How does a small protein grip a row of exposed helices where greasy leucines and isoleucines alternate with polar side chains? Covering the greasy ones releases water, but any polar group buried alongside them needs a new hydrogen-bond partner. That is the problem at this site on adenylate kinase from Salicaceae, the willow family.

The target's sequence is MEPGVEIEEQPESPLLIAMKGHSSSSKSKIVHALAQFHKLPVFDEGDIISALQDSLETEHCDDLLPLDILSQISSTQLCLKLGVFISAHPSRRAHFDRLVEPASFTGSRLVVVECRNQNDHDLDYYDVGNVPRLDIDTTKPFHAEDFTTGMLKAAALI

The starting binder, with three helices, is MSEEEKKLNKTIRKIIAKAVRKGLEIDLKQYPKEKRKEILREKLEGAIEKKRGYKSEYGFDTDEFVEELIEEAEEVVEEVVNE

A model of the two together, with the target as the first chain:
């Protein structure tokens, strides 16, 4: 029985997932586990910084350039209707806003995931406003499949 | 524009192009090889419309960068289709 339900596929808004927090091996493992589960690329602020340092004298780089490059990568991926994970630690609310601007510009979904080591004090915490937000404690075991349901609900995809 | 600014802009464009190529490869490899060119074409047409309205202070999202994006994406398809 054909269900008669060959549903016309509608273009769906792609998802930008911003994995926010201090760089660490634990955060990296979490980000890559999620990205592998979703079959999406990961672009990391640290890797952008390293690429710039390998190619340029650092005197021409401000502290926003790596974030702006991530933002441009994100806008391009989202324009191509591709989901994307970015991993960064914007130190101020204004830097976070610039980083994730591509989602609103392209009409895409945005979720921020706050990656925190609960053994550390985070005295520079800032509120990300109305952006859908989830928290991960990087000191605890992580299971991508279990986390994914909450992430998709936060993005209003299910 | 100074020689240092030209070098910076070129480096930025190369970093972005490499990242976009990686993302396209991951996505296109999830489709049958015979469909990859059509899927890329559809994505490029949509992307050109949206990208033209997005600007950066470093200039790498100008209309000129859109043309470079198209060329890079077509190279990805040729590599992925021929494998």
């Amino acid at each position: 029985m054909e269900p008669g339900v060959e549903i016309e596929e509608q273009p769906e808004s792609p998802l930008l997932i911003a994995m926010k927090g201090h760089s660490s091996s634990s955060k990296s493992k979490i980000v890559h586990a999620l990205a592998q589960f979703h079959k999406l690329p990961v672009f990391d602020e640290g890797d952008i910084i390293s690429a710039l340092q390998d190619s340029l004298e650092t005197e021409h780089c401000d502290d926003l350039l790596p974030l702006d490059i991530l933002s441009q990568i994100s806008s391009t991926q989202l324009c191509l209707k591709l989901g994307v994970f970015i991993s960064a630690h914007p130190s101020r609310r204004a830097h976070f806003d610039r980083l994730v601007e591509p989602a609103s510009f392209t009409g895409s979904r945005l979720v921020v995931v706050e990656c925190r080591n609960q053994n550390d004090h985070d005295l520079d915490y800032y509120d990300v406003g109305n952006v859908p937000r989830l928290d991960i404690d990087t000191t605890k075991p992580f299971h991508a499949e279990d986390f994914t349901t909450g992430m998709l609900k936060a993005a209003a995809l299910i | 524009m100074s020689e240092e600014e030209k070098k910076l802009n070129k480096t930025i464009r190369k970093i972005i192009a490499k990242a976009v190529r990686k993302g396209l490869e991951i996505d296109l490899k999830q489709y049958p090889k015979e469909k990859r060119k059509e899927i890329l074409r559809e994505k490029l047409e949509g992307a050109i419309e949206k990208k033209r309205g997005y600007k950066s202070e470093y200039g790498f999202d100008t209309d000129e960068f859109v043309e470079e994006l198209i060329e890079e994406a077509e190279e990805v398809v040729e590599e992925v289709v021929n494998e």

Every structure and effect on binding here comes from computation, not experiment. Each design makes one binder mutation in the reference, the best design so far.

## Gly23Tyr

Gly23, in the binder's first helix, only grazes the target's Pro41, Gln77 and Leu82. Is Gly23Tyr a predicted improvement?

No, it's a step backward. The ring lies against the target's Pro41 and Phe43, but the binder's Leu24 and Ile26 each lose a contact. Added bulk may push these neighbors away.

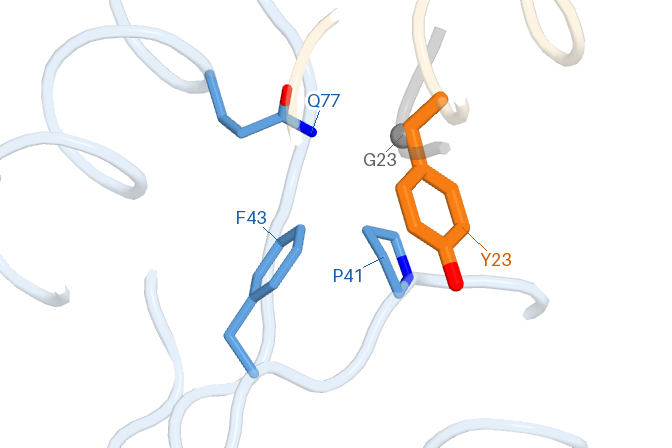
Gly23Tyr near the target's Pro41, Phe43 and Gln77, with the old residue gray, the new one orange and the target blue. The close-ups each come from a single predicted structure, whose polar contacts are dashed; only those that persist from model to model count as bonds in the text.

## Ser56Leu

Ser56, in a binder loop, hydrogen-bonds to the target's Asp68. What affinity change is expected for Ser56Leu?

None to speak of. Leucine gives up the bond and rests on the target's Gln72, perhaps an even trade.

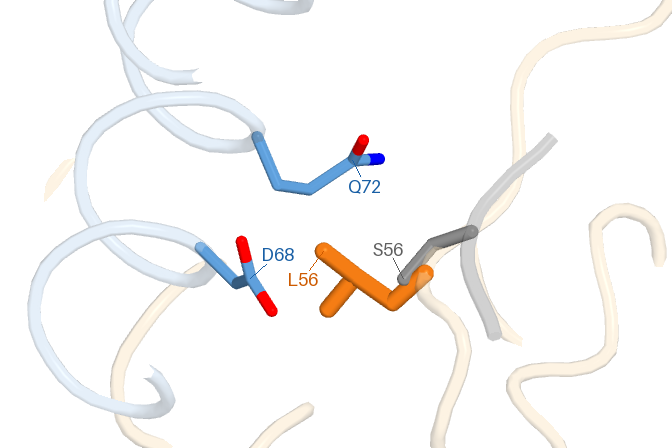
Ser56Leu with the target's Asp68 and Gln72.

## Val20Asn

Val20, in the first helix, sits against the target's Thr76. Is Val20Asn likely to make the binder stickier?

No, it is predicted to be far less sticky, and no reliable bound arrangement emerges. Asparagine probably brings an amide that is costly to bury into a spot suited to hydrocarbon.

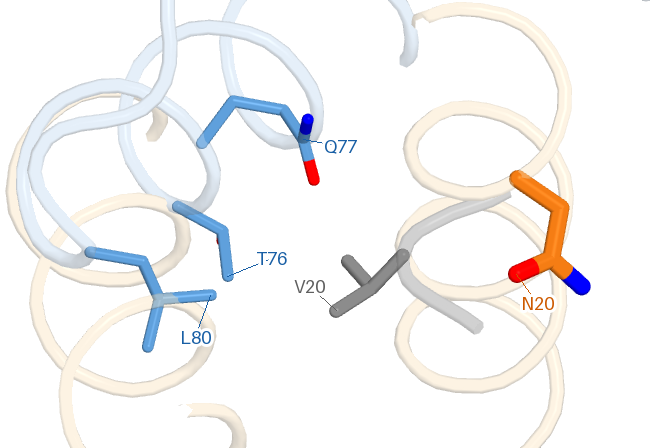
Val20Asn overlaid on the reference's pose, with the target's Thr76, Gln77 and Leu80.

## Ile26Met

Ile26, late in the first helix, touches the target's Pro41. Does Ile26Met gain or lose predicted affinity?

Neither. Methionine keeps that contact and also reaches the target's Leu40, so another sizeable nonpolar side chain seems to serve equally well.

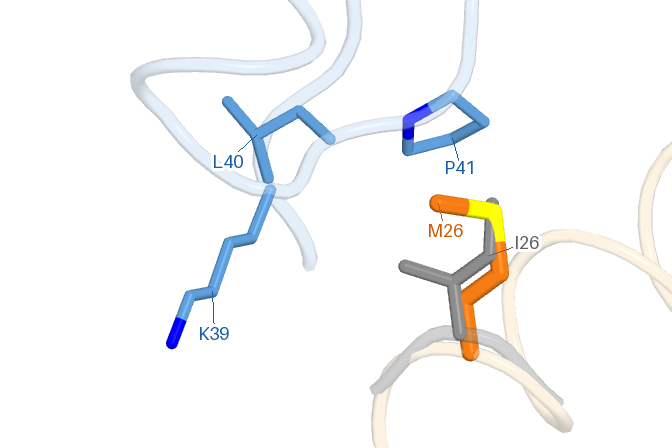
Ile26Met with the target's Lys39, Leu40 and Pro41.

## Glu4Asp

Glu4, near the binder's amino terminus, just brushes the target's His60. Is Glu4Asp predicted to bind more strongly?

No, it appears comparable. The shorter acid makes no lasting target contact, and there was probably little to lose.

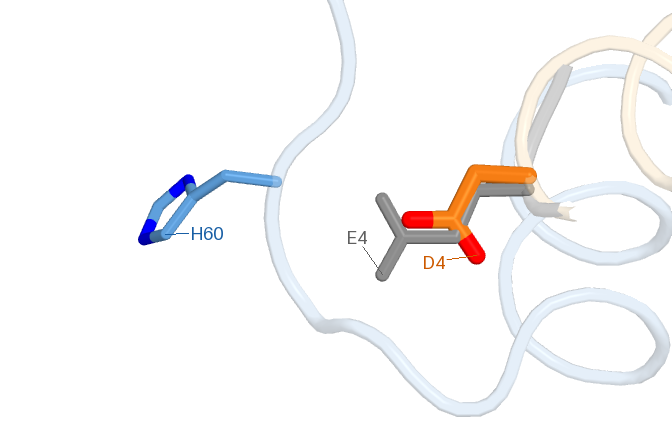
Glu4Asp near the target's His60.

## Asp63Glu

Asp63, in the third helix, has no persistent contact with the target. Does Asp63Glu improve on the reference in the model?

Yes, and it becomes the new reference. Glutamate doesn't engage the target either. Elsewhere, the binder's Lys51 and Tyr58 gain hydrogen bonds to the target's backbone and its Tyr54 reaches the target's Pro102, although Lys51 leaves Cys79. Glutamate favors helices more than aspartate does, so it may help indirectly by steadying the fold.

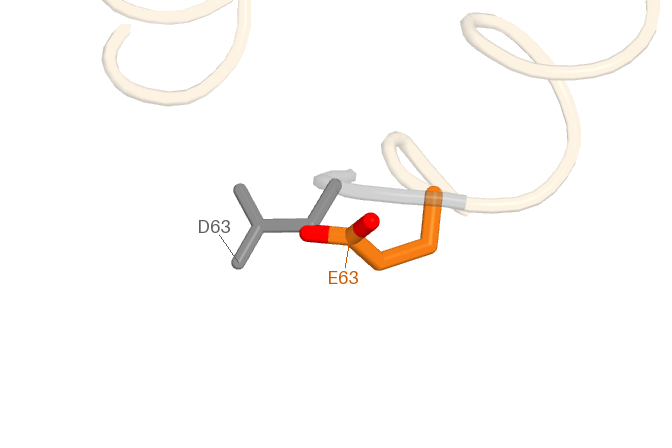
Asp63Glu, with no target residue close enough to draw.

## Lys51Leu

Lys51, in the second helix, hydrogen-bonds to the target's Gln72, Ser75 and Thr76. What should Lys51Leu do to computed affinity?

Very little. Leucine cannot make those bonds, but it nestles against the target's Thr76 and Cys79. Nonpolar contact may compensate, and hydrogen bonds that replace bonds to water often bring little net gain.

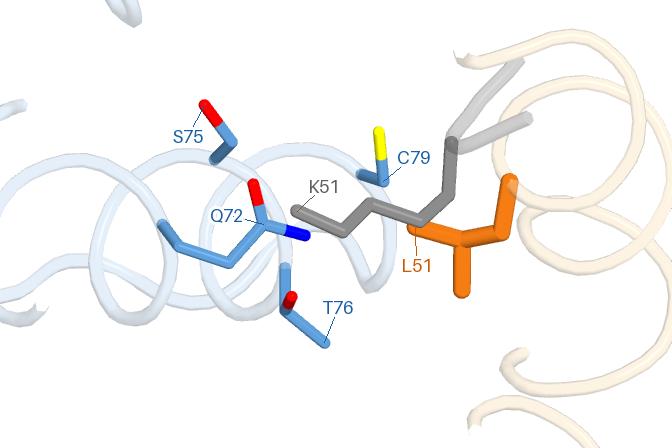
Lys51Leu with the target's Gln72, Ser75, Thr76 and Cys79.

## Gly23His

We return to the binder's Gly23 and its faint contact with the target's Pro41, Gln77 and Leu82. Will Gly23His be stickier in the model?

No, likely less sticky. Histidine touches all three and hydrogen-bonds to Gln77, while the binder's Leu24 loses the target's Leu82. Both rings tried here disturb Leu24, suggesting too little room despite their new contacts.

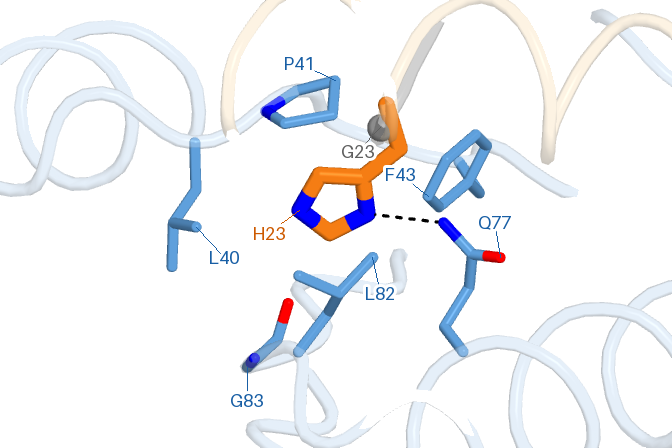
Gly23His among target residues including Pro41, Gln77 and Leu82.

## Ile26Ala

The reference still has Ile26 resting on the target's Pro41. Is affinity expected to rise or fall with Ile26Ala?

It falls. Alanine has no stable target contact. Since methionine was tolerated, this position seems to need enough nonpolar length to reach the proline.

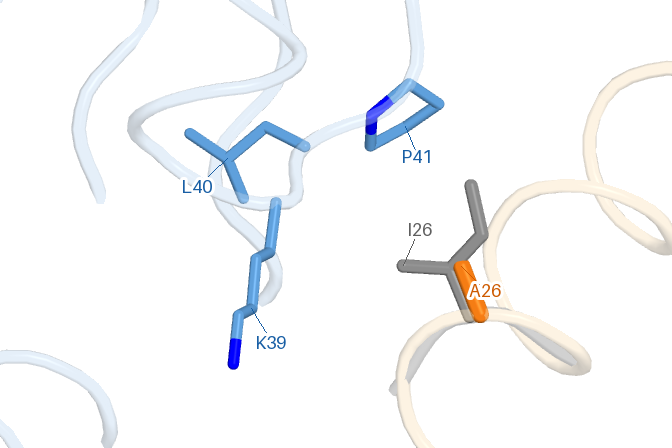
Ile26Ala with the target's Lys39, Leu40 and Pro41.

## Ala47Ile

Ala47, in the second helix, meets the target's Cys79 and Leu80. Does the model have Ala47Ile binding more strongly?

No, it appears to bind more weakly. Isoleucine adds contact with the target's Thr76, but the binder's Lys51, Tyr54 and Ser56 each lose an interaction, even as Tyr54 finds a new hydrogen bond. The branched side chain may wedge closely fitted helices apart.

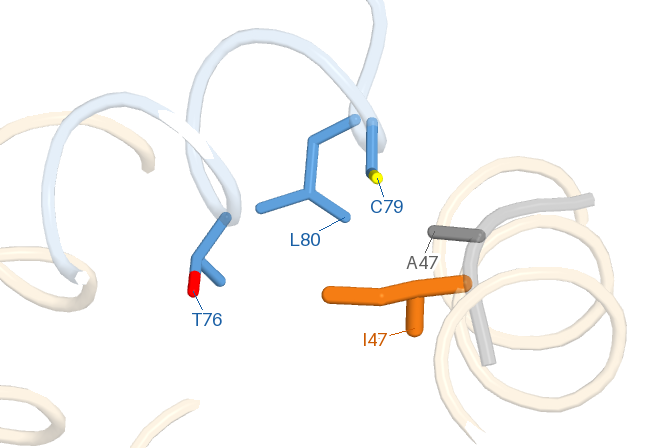
Ala47Ile with the target's Thr76, Cys79 and Leu80.

## Lys55Arg

Lys55, in the binder's loop, skims the target's Gln72. Is Lys55Arg a computed improvement?

No, it's on par. The residue now hydrogen-bonds to Gln72 through its backbone, and the choice of positive side chain seems to matter little.

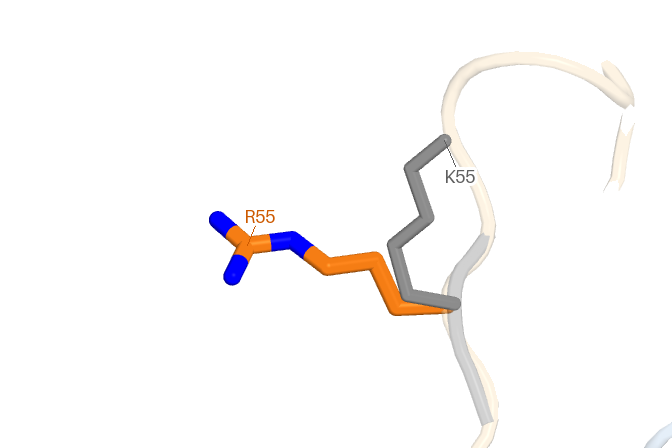
Lys55Arg, with no target residue near enough to show.

## Phe65Ser

The binder's Phe65, in the third helix, leans on the target's Thr76. What affinity change would you expect from Phe65Ser?

None of note is predicted. Serine loses the contact, and others shift in both directions. The contacts don't explain why removing so large a ring is tolerated.

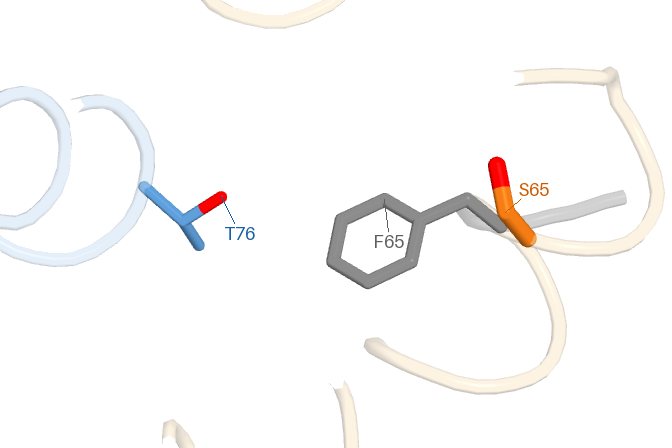
Phe65Ser with the target's Thr76.

## Leu8Arg

Leu8, early in the first helix, lightly touches the target's Leu56 and Leu65. Is Leu8Arg likely to be stickier?

No, predicted binding is about unchanged. Arginine lies along the target's Leu56. At this edge, its hydrocarbon stem can probably stand in for leucine while the charge stays in water.

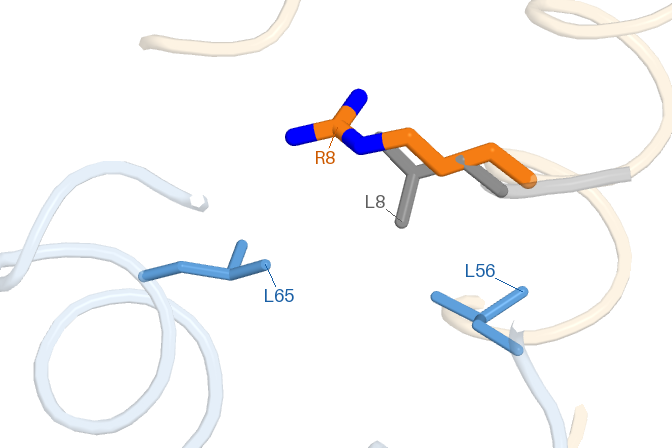
Leu8Arg with the target's Leu56 and Leu65.

## Ile16Val

Ile16, midway along the first helix, presses on the target's Gln72 and Ile73. Does Ile16Val gain or lose affinity in the model?

It gains, and becomes the reference. Valine keeps both contacts with one carbon fewer, while the binder's Ser56 loses its bond to the target's Asp68. A more comfortable fit is plausible, though the contacts alone don't account for the gain.

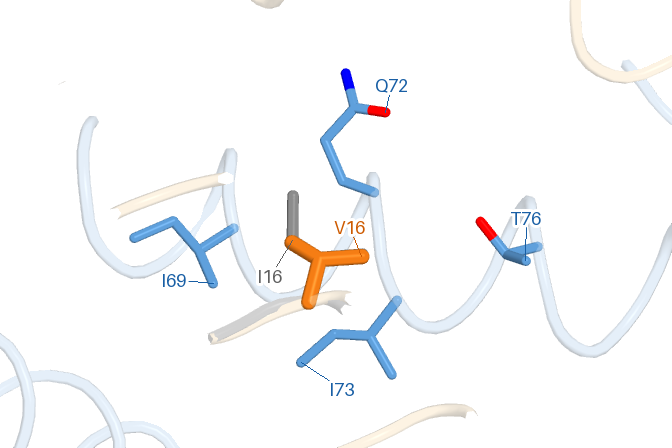
Ile16Val with the target's Ile69, Gln72, Ile73 and Thr76.

## Tyr54Lys

Tyr54, in the binder's loop, spreads across the target's Gln72, Ser75, Pro102 and Phe105. Is Tyr54Lys predicted to bind more strongly?

No, it appears to bind more weakly. Lysine settles on none of them, and the binder's Lys51 loses its bonds to Gln72. A flexible, charged chain is probably a poor substitute for a flat ring against proline and phenylalanine.

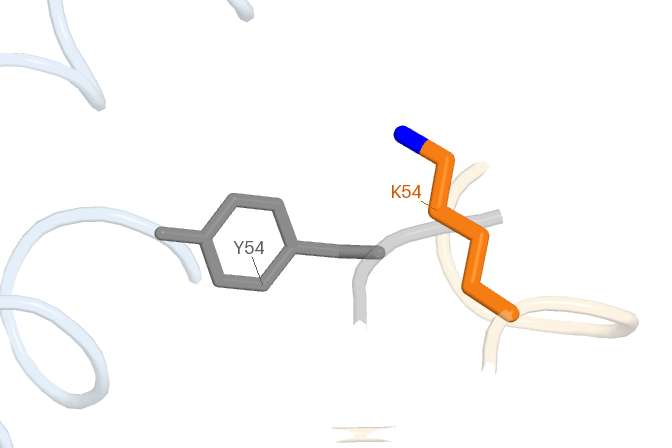
Tyr54Lys with the old binder overlaid on the new pose and no target residue close enough to draw.

## What the predictions favor

The best design carries Asp63Glu and Ile16Val. It is predicted to bind far better than the start, with a confidently modelled interface.

Its sequence is MSEEEKKLNKTIRKIVAKAVRKGLEIDLKQYPKEKRKEILREKLEGAIEKKRGYKSEYGFDTEEFVEELIEEAEEVVEEVVNE

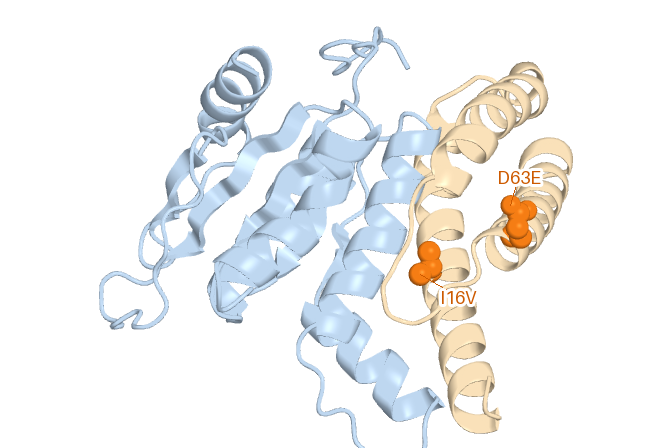
The final complex, with the target pale blue, the binder pale orange and the mutated side chains as orange spheres.

The predictions favor a nonpolar face on the binder's first helix, where Ile12, Ile15, Ala19 and Leu24, all untested, cover target residues including Leu52, Ile69, Ile73 and Leu80. Within that face, they favor valine over isoleucine at 16, valine over asparagine at 20, and isoleucine or methionine at 26 to reach the target's Pro41. In the loop, Tyr54 covers the target's Pro102 and Phe105. Away from the interface, glutamate is preferred to aspartate at 63.

Binder positions 4, 8, 51, 55, 56 and 65 each tolerate the substitution tried, even where hydrogen bonds are lost. The changes to avoid are bulk in place of Gly23 or Ala47, shortening Ile26 to alanine, trading the Tyr54 ring for lysine and, above all, a polar amide at position 20.